# Fitting a Nanobody to a MazG Domain

The surface this nanobody covers is mostly helical, with adjoining loops, and is rich in aspartate and glutamate. It belongs to the putative catalytic core domain of a bacterial MazG NTP pyrophosphohydrolase. Nothing here is measured in a laboratory: all structures and outcomes are computational predictions.

Target sequence: MKKFDSNYKLLEDMYRDGYFPNFLVDKVKNLVQEVITLLETGERDLENIQRKFDEMTLAINDLEEEFEENDSELETAARESIGETVAYILEWFDIDIDVETAISEREW

Starting nanobody: QVQLQESGGGLVQSGGSLRLSCAASRNILIFKEIGWYRQAPGNQRELVASITRRGSTNYVDSVKGRFTISRDIAENTVYLQMNSLNPEDTAVYYCKGISTFARPPETYWGKGTQVTVSS

This is the structural model for those sequences.
């Protein structure tokens, strides 16, 4: 079983930007972590992995209202940070899914 | 506010080599595609080489076998190794990145670096 890169800072650009409340970025990070945890168990069935990414992405969609209520938004910088993070996870675990496909259920 | 900065250009004799670098201000994995274009005086800007997020490369026929595009994700940098240069390779070389995470999709260009190949 391969462990994720312990030195990689998930969603670093969102945490560095004061536009995004940290407690909300924490919620996004926890959702991303659930996918990482699945991949660390050795899961490599692409349909199961895609389903897990869909669950993550749909849950992130549900956070959009909370960002708006806190004078924030899942906009270009957030999209890029989440996309970069997912792309890194896919590359680290050698998963043959493009990041655009992995998060294709996003409404952001 | 993605910025792309080229470096490594210069004057070189025919048959020589240069290595161009394109440093990005953000992780290069945000680009669906990133690569190199060039423009000689009096000509249109043309693709030289590109690399997709998943690592697939594309080259214009005139540089195949002589130029190699590569990247260092940890350093946010894309490289163009240019070997067996000839005077027809003289141009300003530009780095271009395409991000589909912007709405609408955005194209980012560097300011360019001059490559001059003397005979």
């Amino acid at each position: 079983m391969k462990k994720f890169d312990s030195n990689y800072k998930l969603l670093e650009d969102m945490y560095r930007d004061g536009y995004f409340p940290n407690f909300l970025v924490d919620k996004v990070k926890n959702l991303v972590q659930e996918v990482i945890t699945l991949l660390e168990t050795g899961e490599r069935d692409l349909e199961n992995i895609q389903r897990k990414f869909d669950e993550m992405t749909l849950a992130i969609n549900d956070l959009e209202e909370e960002f708006e209520e806190n004078d924030s938004e899942l906009e270009t910088a957030a999209r890029e940070s989440i996309g970069e993070t997912v792309a890194y996870i896919l590359e680290w675990f050698d998963i043959d899914i493009d990041v655009e496909t992995a998060i294709s259920e996003r409404e952001w | 506010q993605v910025q792309l900065q080229e470096s490594g250009g210069g004057l070189v004799q025919s048959g020589g080599s240069l290595r161009l670098s394109c440093a990005a201000s953000r992780n290069i994995l945000i680009f669906k595609e990133i690569g190199w274009y060039r423009q000689a005086p009096g000509n249109q800007r043309e693709l030289v080489a590109s690399i997709t997020r998943r690592g697939s490369t594309n080259y214009v026929d005139s540089v195949k076998g002589r130029f190699t595009i590569s990247r260092d994700i940890a350093e946010n940098t894309v490289y163009l190794q240019m070997n067996s240069l000839n005077p027809e390779d003289t141009a300003v070389y530009y780095c271009k990145g395409i991000s589909t995470f912007a709405r609408p999709p955005e194209t980012y260009w560097g300011k360019g670096t001059q490559v001059t190949v003397s005979s």

Residues are numbered sequentially along each chain, not by an antibody scheme. Each round makes a replacement in the current lead, the best design so far.

## Round 1: N27S

After N27S, the binder is predicted to gain affinity over the starting design. In CDR1, both asparagine and serine rest against the target's Glu84. The contact is unchanged, though the smaller side chain may fit more easily. Ser27 is carried forward.

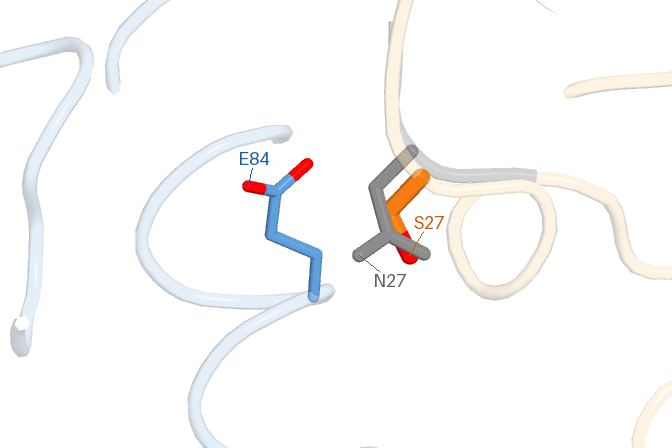
N27S beside target Glu84, with the old side chain gray, the new one orange and the target's residues blue. These views use one predicted model apiece and draw its polar contacts as dashes; the text counts only contacts that most of the models share.

## Round 2: S99R

The S99R variant is modelled to engage the target far less strongly than the current lead. Ser99 in CDR3 only grazes the target's Glu80, and with arginine no reliable bound arrangement emerges. The charge looks suitable, so the long side chain may simply lack room. Serine stays.

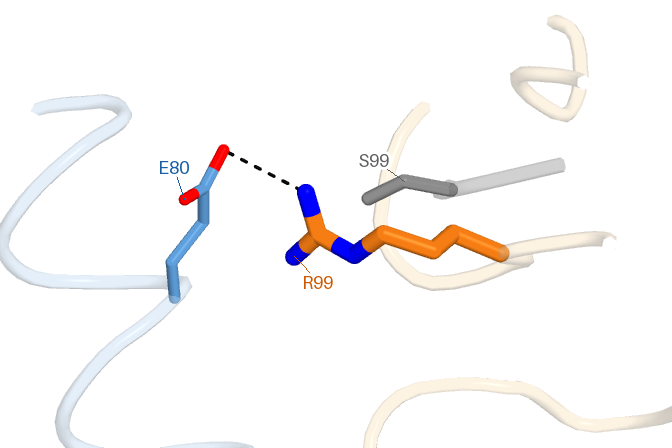
S99R near target Glu80.

## Round 3: L29D

Against the target, L29D is predicted to perform far worse than the current lead. Leu29 in CDR1 lies against the target's Ala87 and Tyr88, whereas the aspartate variant cannot be placed with confidence. A carboxylate is probably a poor match for this nonpolar patch amid acidic residues. Leucine is retained.

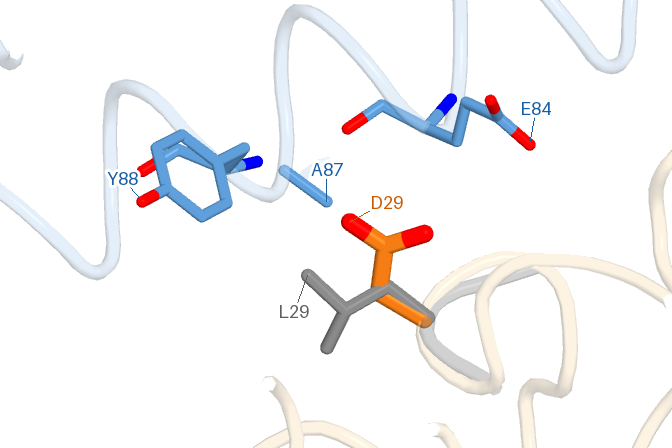
L29D laid onto the earlier design's pose, with target Glu84, Ala87 and Tyr88.

## Round 4: I30Y

If I30Y is tested, it is expected to come out far behind the current lead. Ile30 in CDR1 nestles against the target's Glu80 and Glu84. Tyrosine leaves the binding mode uncertain, perhaps because its ring is too bulky for the space. Isoleucine remains.

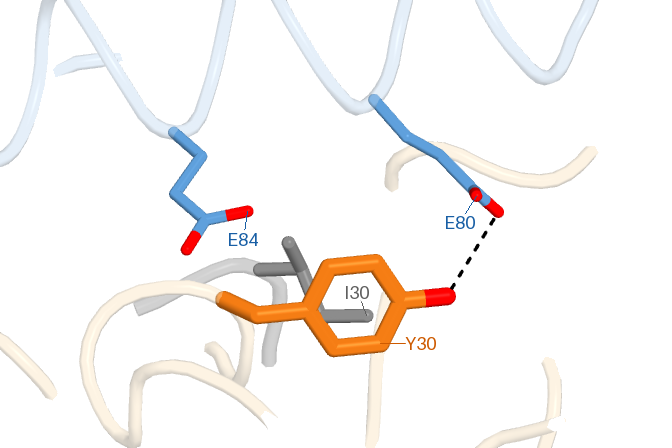
I30Y with target Glu80 and Glu84.

## Round 5: S99N

For S99N, the computed verdict is an improved binder. Where serine only brushes the target's Glu80, asparagine forms a hydrogen bond with it. Elsewhere, the binder's Ile30 loses contact with Glu80, and its Arg103 stops leaning on the target's Trp108. The amide seems long enough to reach the carboxylate without the crowding suspected for arginine. Asn99 joins the current lead.

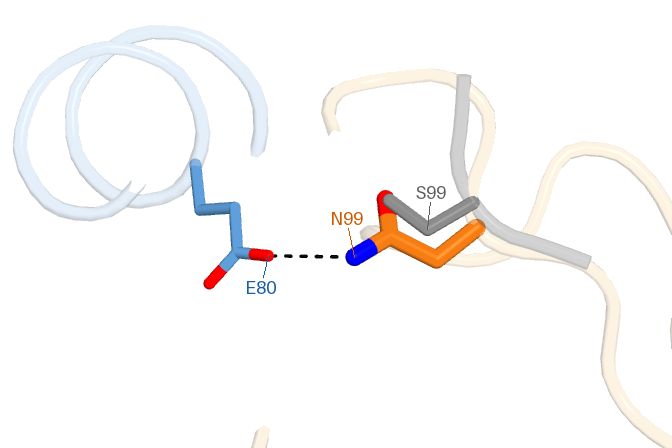
S99N beside target Glu80.

## Round 6: T107S

After T107S, predicted affinity is about equal to that of the current lead. Neither residue at this CDR3 position makes lasting contact with the target, so the lost methyl group probably matters little. Threonine is kept.

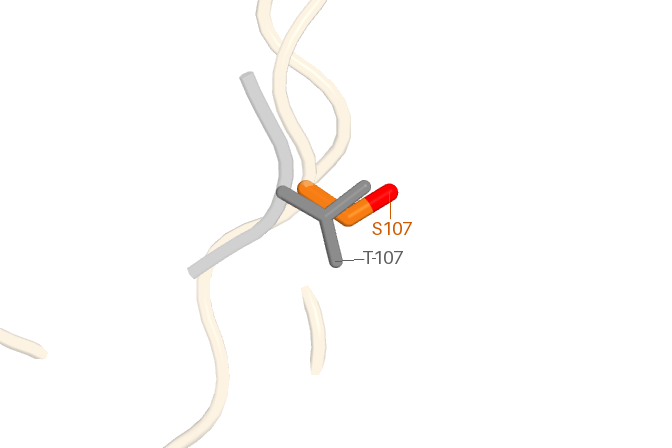
T107S, with no target residue close enough to be drawn.

## Round 7: K32L

The K32L variant is modelled to bind about as strongly as the current lead. Lys32 in CDR1 has only marginal contact with the target's Glu100, and leucine has no steady partner. The binder's Arg53 also loses its salt bridge to Glu100, apparently at little net cost. Lysine stays.

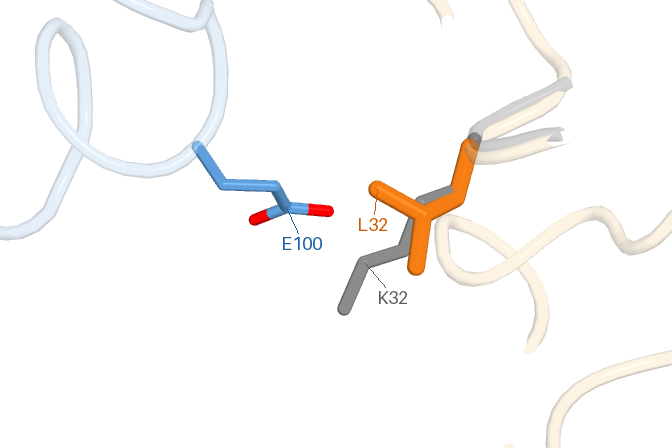
K32L near target Glu100.

## Round 8: R53K

R53K is predicted to perform far worse than the current lead. Arg53 in CDR2 forms salt bridges with the target's Asp98 and Glu100 and lies against Val99. Lysine keeps the charge, yet yields no dependable model of the complex. This suggests that the site needs arginine's reach and its broad guanidinium group, which donates hydrogen bonds in several directions. Arginine is retained.

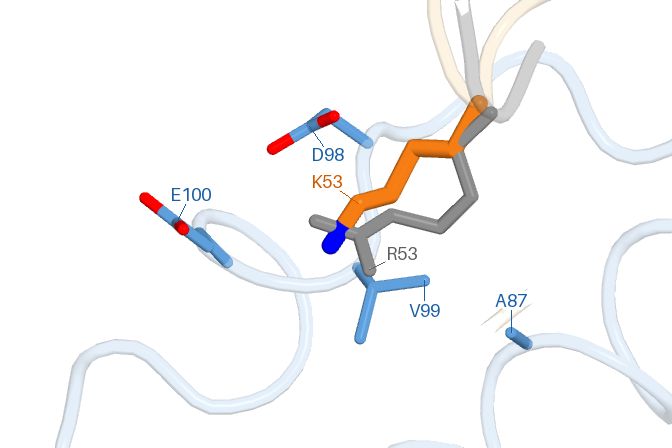
R53K with target Ala87, Asp98, Val99 and Glu100.

## Round 9: L29I

If tested, L29I is expected to fall far behind the current lead. Isoleucine touches the target's Ala87 and Tyr88 just as leucine does, so the contacts do not explain the loss. Branching nearer the backbone may disturb the fit or the loop. Taken with L29D, this suggests that shape matters here as well as hydrophobicity. Leucine remains.

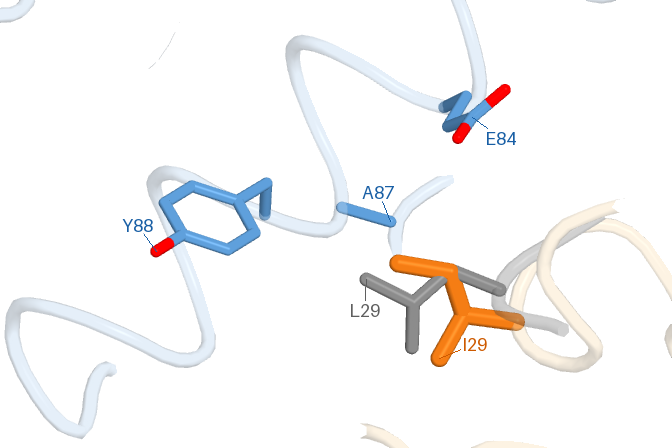
L29I with target Glu84, Ala87 and Tyr88.

## Round 10: R26I

For R26I, the computed verdict is a severely impaired binder. Arg26 in CDR1 makes salt bridges with the target's Asp13, Glu80 and Glu84, while isoleucine finds no stable contact. The binder's Ile30 regains Glu80, and its Glu106 no longer sits close to that like charge. Neither change appears to make up for removing the acidic cluster's positive partner. Arginine stays.

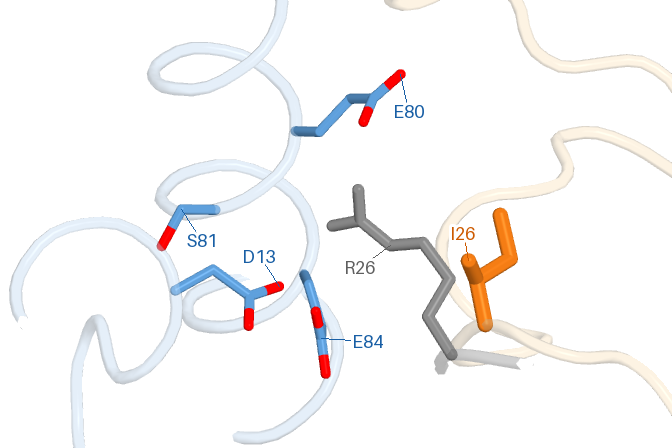
R26I with target Asp13, Glu80, Ser81 and Glu84.

## Round 11: R54H

After R54H, the binder is predicted to lose affinity relative to the current lead. Arg54 in CDR2 forms a salt bridge with Asp96 and touches Asp98 in a target loop. Histidine, shorter and mostly neutral, hydrogen-bonds to Asp96 instead. The binder's Arg53 gains contact with Ala87 but gives up its bridge to Asp98, and its Thr100 loses a hydrogen bond to the target's Glu100. The cost thus seems to spread through the polar network. Arginine is kept.

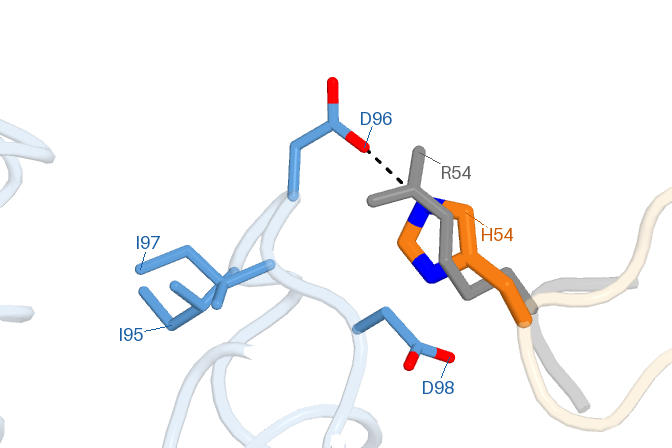
R54H with target Ile95, Asp96, Ile97 and Asp98.

## Round 12: R103K

The R103K variant is modelled to engage the target about as strongly as the current lead. Arg103 in CDR3 rests on the target's Arg79, near the positive charges of both Arg79 and Arg106. Lysine does likewise but drops a hydrogen bond to the backbone of Trp108, which apparently contributes little. Arginine remains.

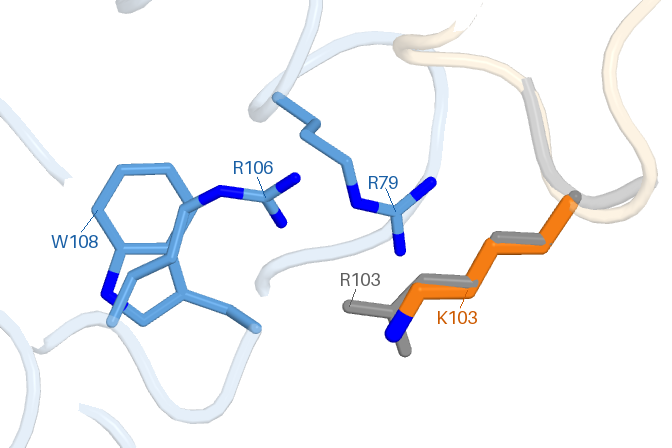
R103K with target Arg79, Arg106 and Trp108.

## Round 13: I30R

Against the target, I30R is predicted to perform worse than the current lead. Ile30 simply touches the target's Glu84, whereas arginine makes salt bridges with Asp13, Glu80 and Glu84. However, the binder's Arg26 loses its own bridges to Glu80 and Glu84, so the arginines seem to compete for partners. Together with I30Y, this points to a preference for a compact side chain. Isoleucine stays.

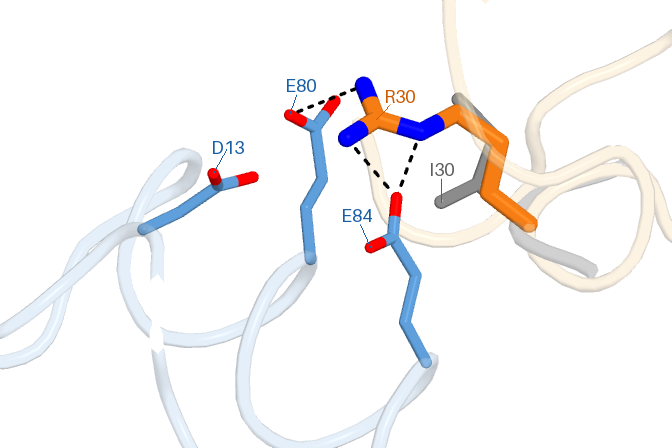
I30R with target Asp13, Glu80 and Glu84.

## Round 14: F31L

If F31L is tested, it is expected to come out ahead of the current lead. Neither residue at this CDR1 position contacts the target steadily. Elsewhere, the binder's Arg26 loses its bridge to Glu84, while its Glu106 is no longer close to the target's like-charged Glu80. Eased repulsion or a resettled loop may help, but the contacts leave the cause open. Leu31 is carried forward.

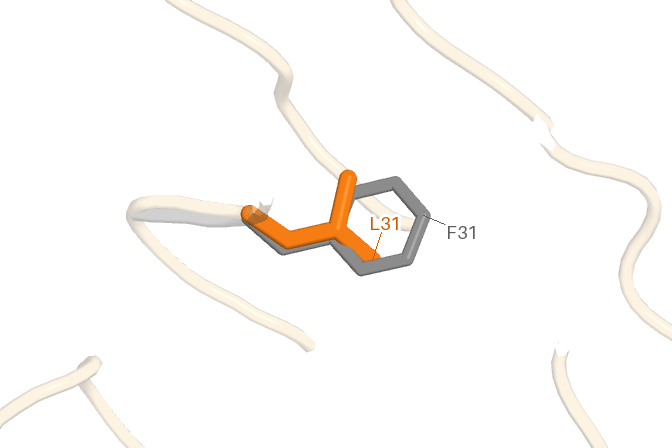
F31L, with no target residue close enough to be drawn.

## Round 15: S27N

For S27N, the computed verdict is an impaired binder. The restored asparagine still touches the target's Glu84, but the binder's Leu29 loses Tyr88 while its Ile30 picks up Glu80. The result agrees with round 1 and suggests that serine helps seat the neighboring residues. Serine is retained.

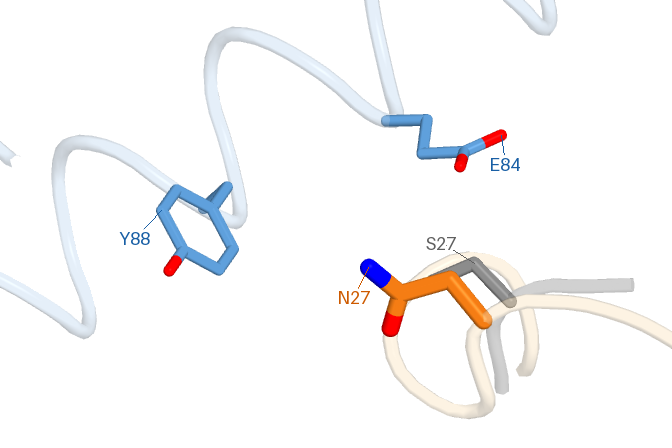
S27N with target Glu84 and Tyr88.

## Round 16: A102L

After A102L, a large loss of affinity is predicted relative to the current lead. Ala102 in CDR3 just skims the target's Thr76, whereas leucine presses against Thr76 and Glu80. The binder's Phe101 then loses contact with the target's Glu80 and Glu100, and its Arg103 is no longer near the charge of Arg79. The added bulk probably pushes the loop out of its seat. Alanine remains.

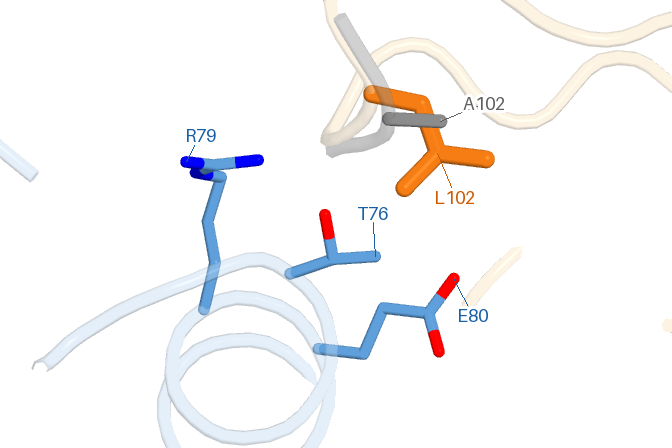
A102L with target Thr76, Arg79 and Glu80.

## Round 17: T100G

The T100G variant is modelled to bind less strongly than the current lead. Thr100 in CDR3 hydrogen-bonds to the target's Glu100, which glycine scarcely reaches. Losing the hydroxyl, and perhaps loosening the loop, would account for the decline. Threonine stays.

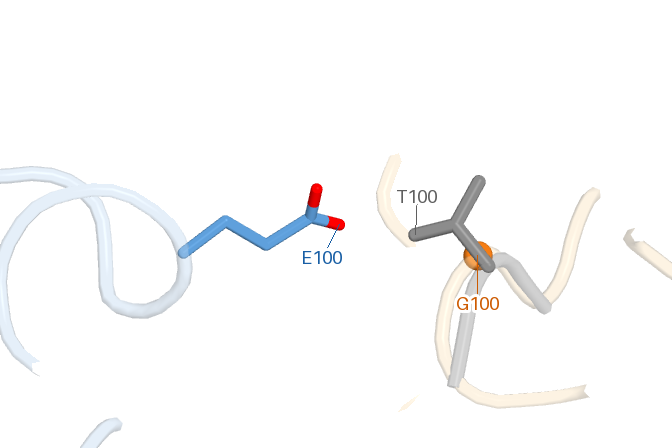
T100G beside target Glu100.

## The resulting design

The best design overall is N27S/F31L/S99N. It is predicted to bind far better than the starting nanobody, and its interface is modelled with confidence.

Final sequence: QVQLQESGGGLVQSGGSLRLSCAASRSILILKEIGWYRQAPGNQRELVASITRRGSTNYVDSVKGRFTISRDIAENTVYLQMNSLNPEDTAVYYCKGINTFARPPETYWGKGTQVTVSS

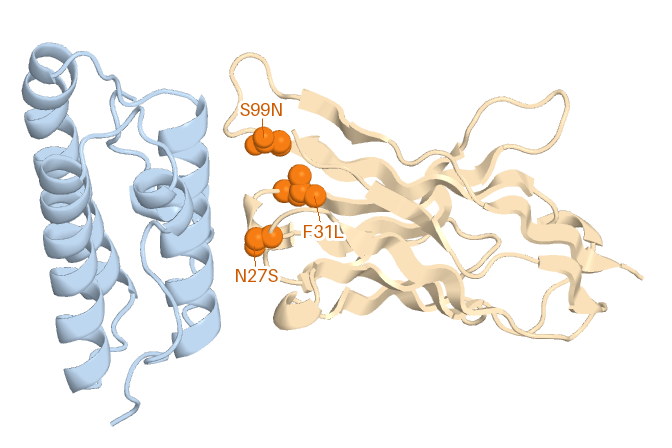
The whole final complex, with the target pale blue, the binder pale orange and the side chains at the N27S/F31L/S99N positions as orange spheres.

## What this target wants

The predictions favor arginines placed against the target's acidic groups: Arg26 at Asp13 and Glu80, Arg53 at Asp98 and Glu100, and Arg54 at Asp96. In CDR1, they favor leucine at 29 against the target's Ala87 and Tyr88, with small Ser27 and compact Ile30 beside Glu84. Leucine is preferred to phenylalanine at 31, apparently for indirect reasons.

In CDR3, they favor modest hydrogen-bond donors, with Asn99 facing the target's Glu80 and Thr100 facing its Glu100. Ala102 seems to leave room for Phe101, which spans the target's Arg79, Glu80, Gly83, Val99 and Glu100. The framework's Arg71 and Ile73 also meet the target's Glu91, though neither they nor Phe101 are varied here. Binder positions 32, 103 and 107 tolerate the replacements tried.

The predictions argue against extra bulk at binder positions 30 and 102, and against adding arginine at 30 or 99 merely because acids lie nearby. They also disfavor aspartate at 29, and warn that even conservative replacements, such as L29I and R53K, can be very costly.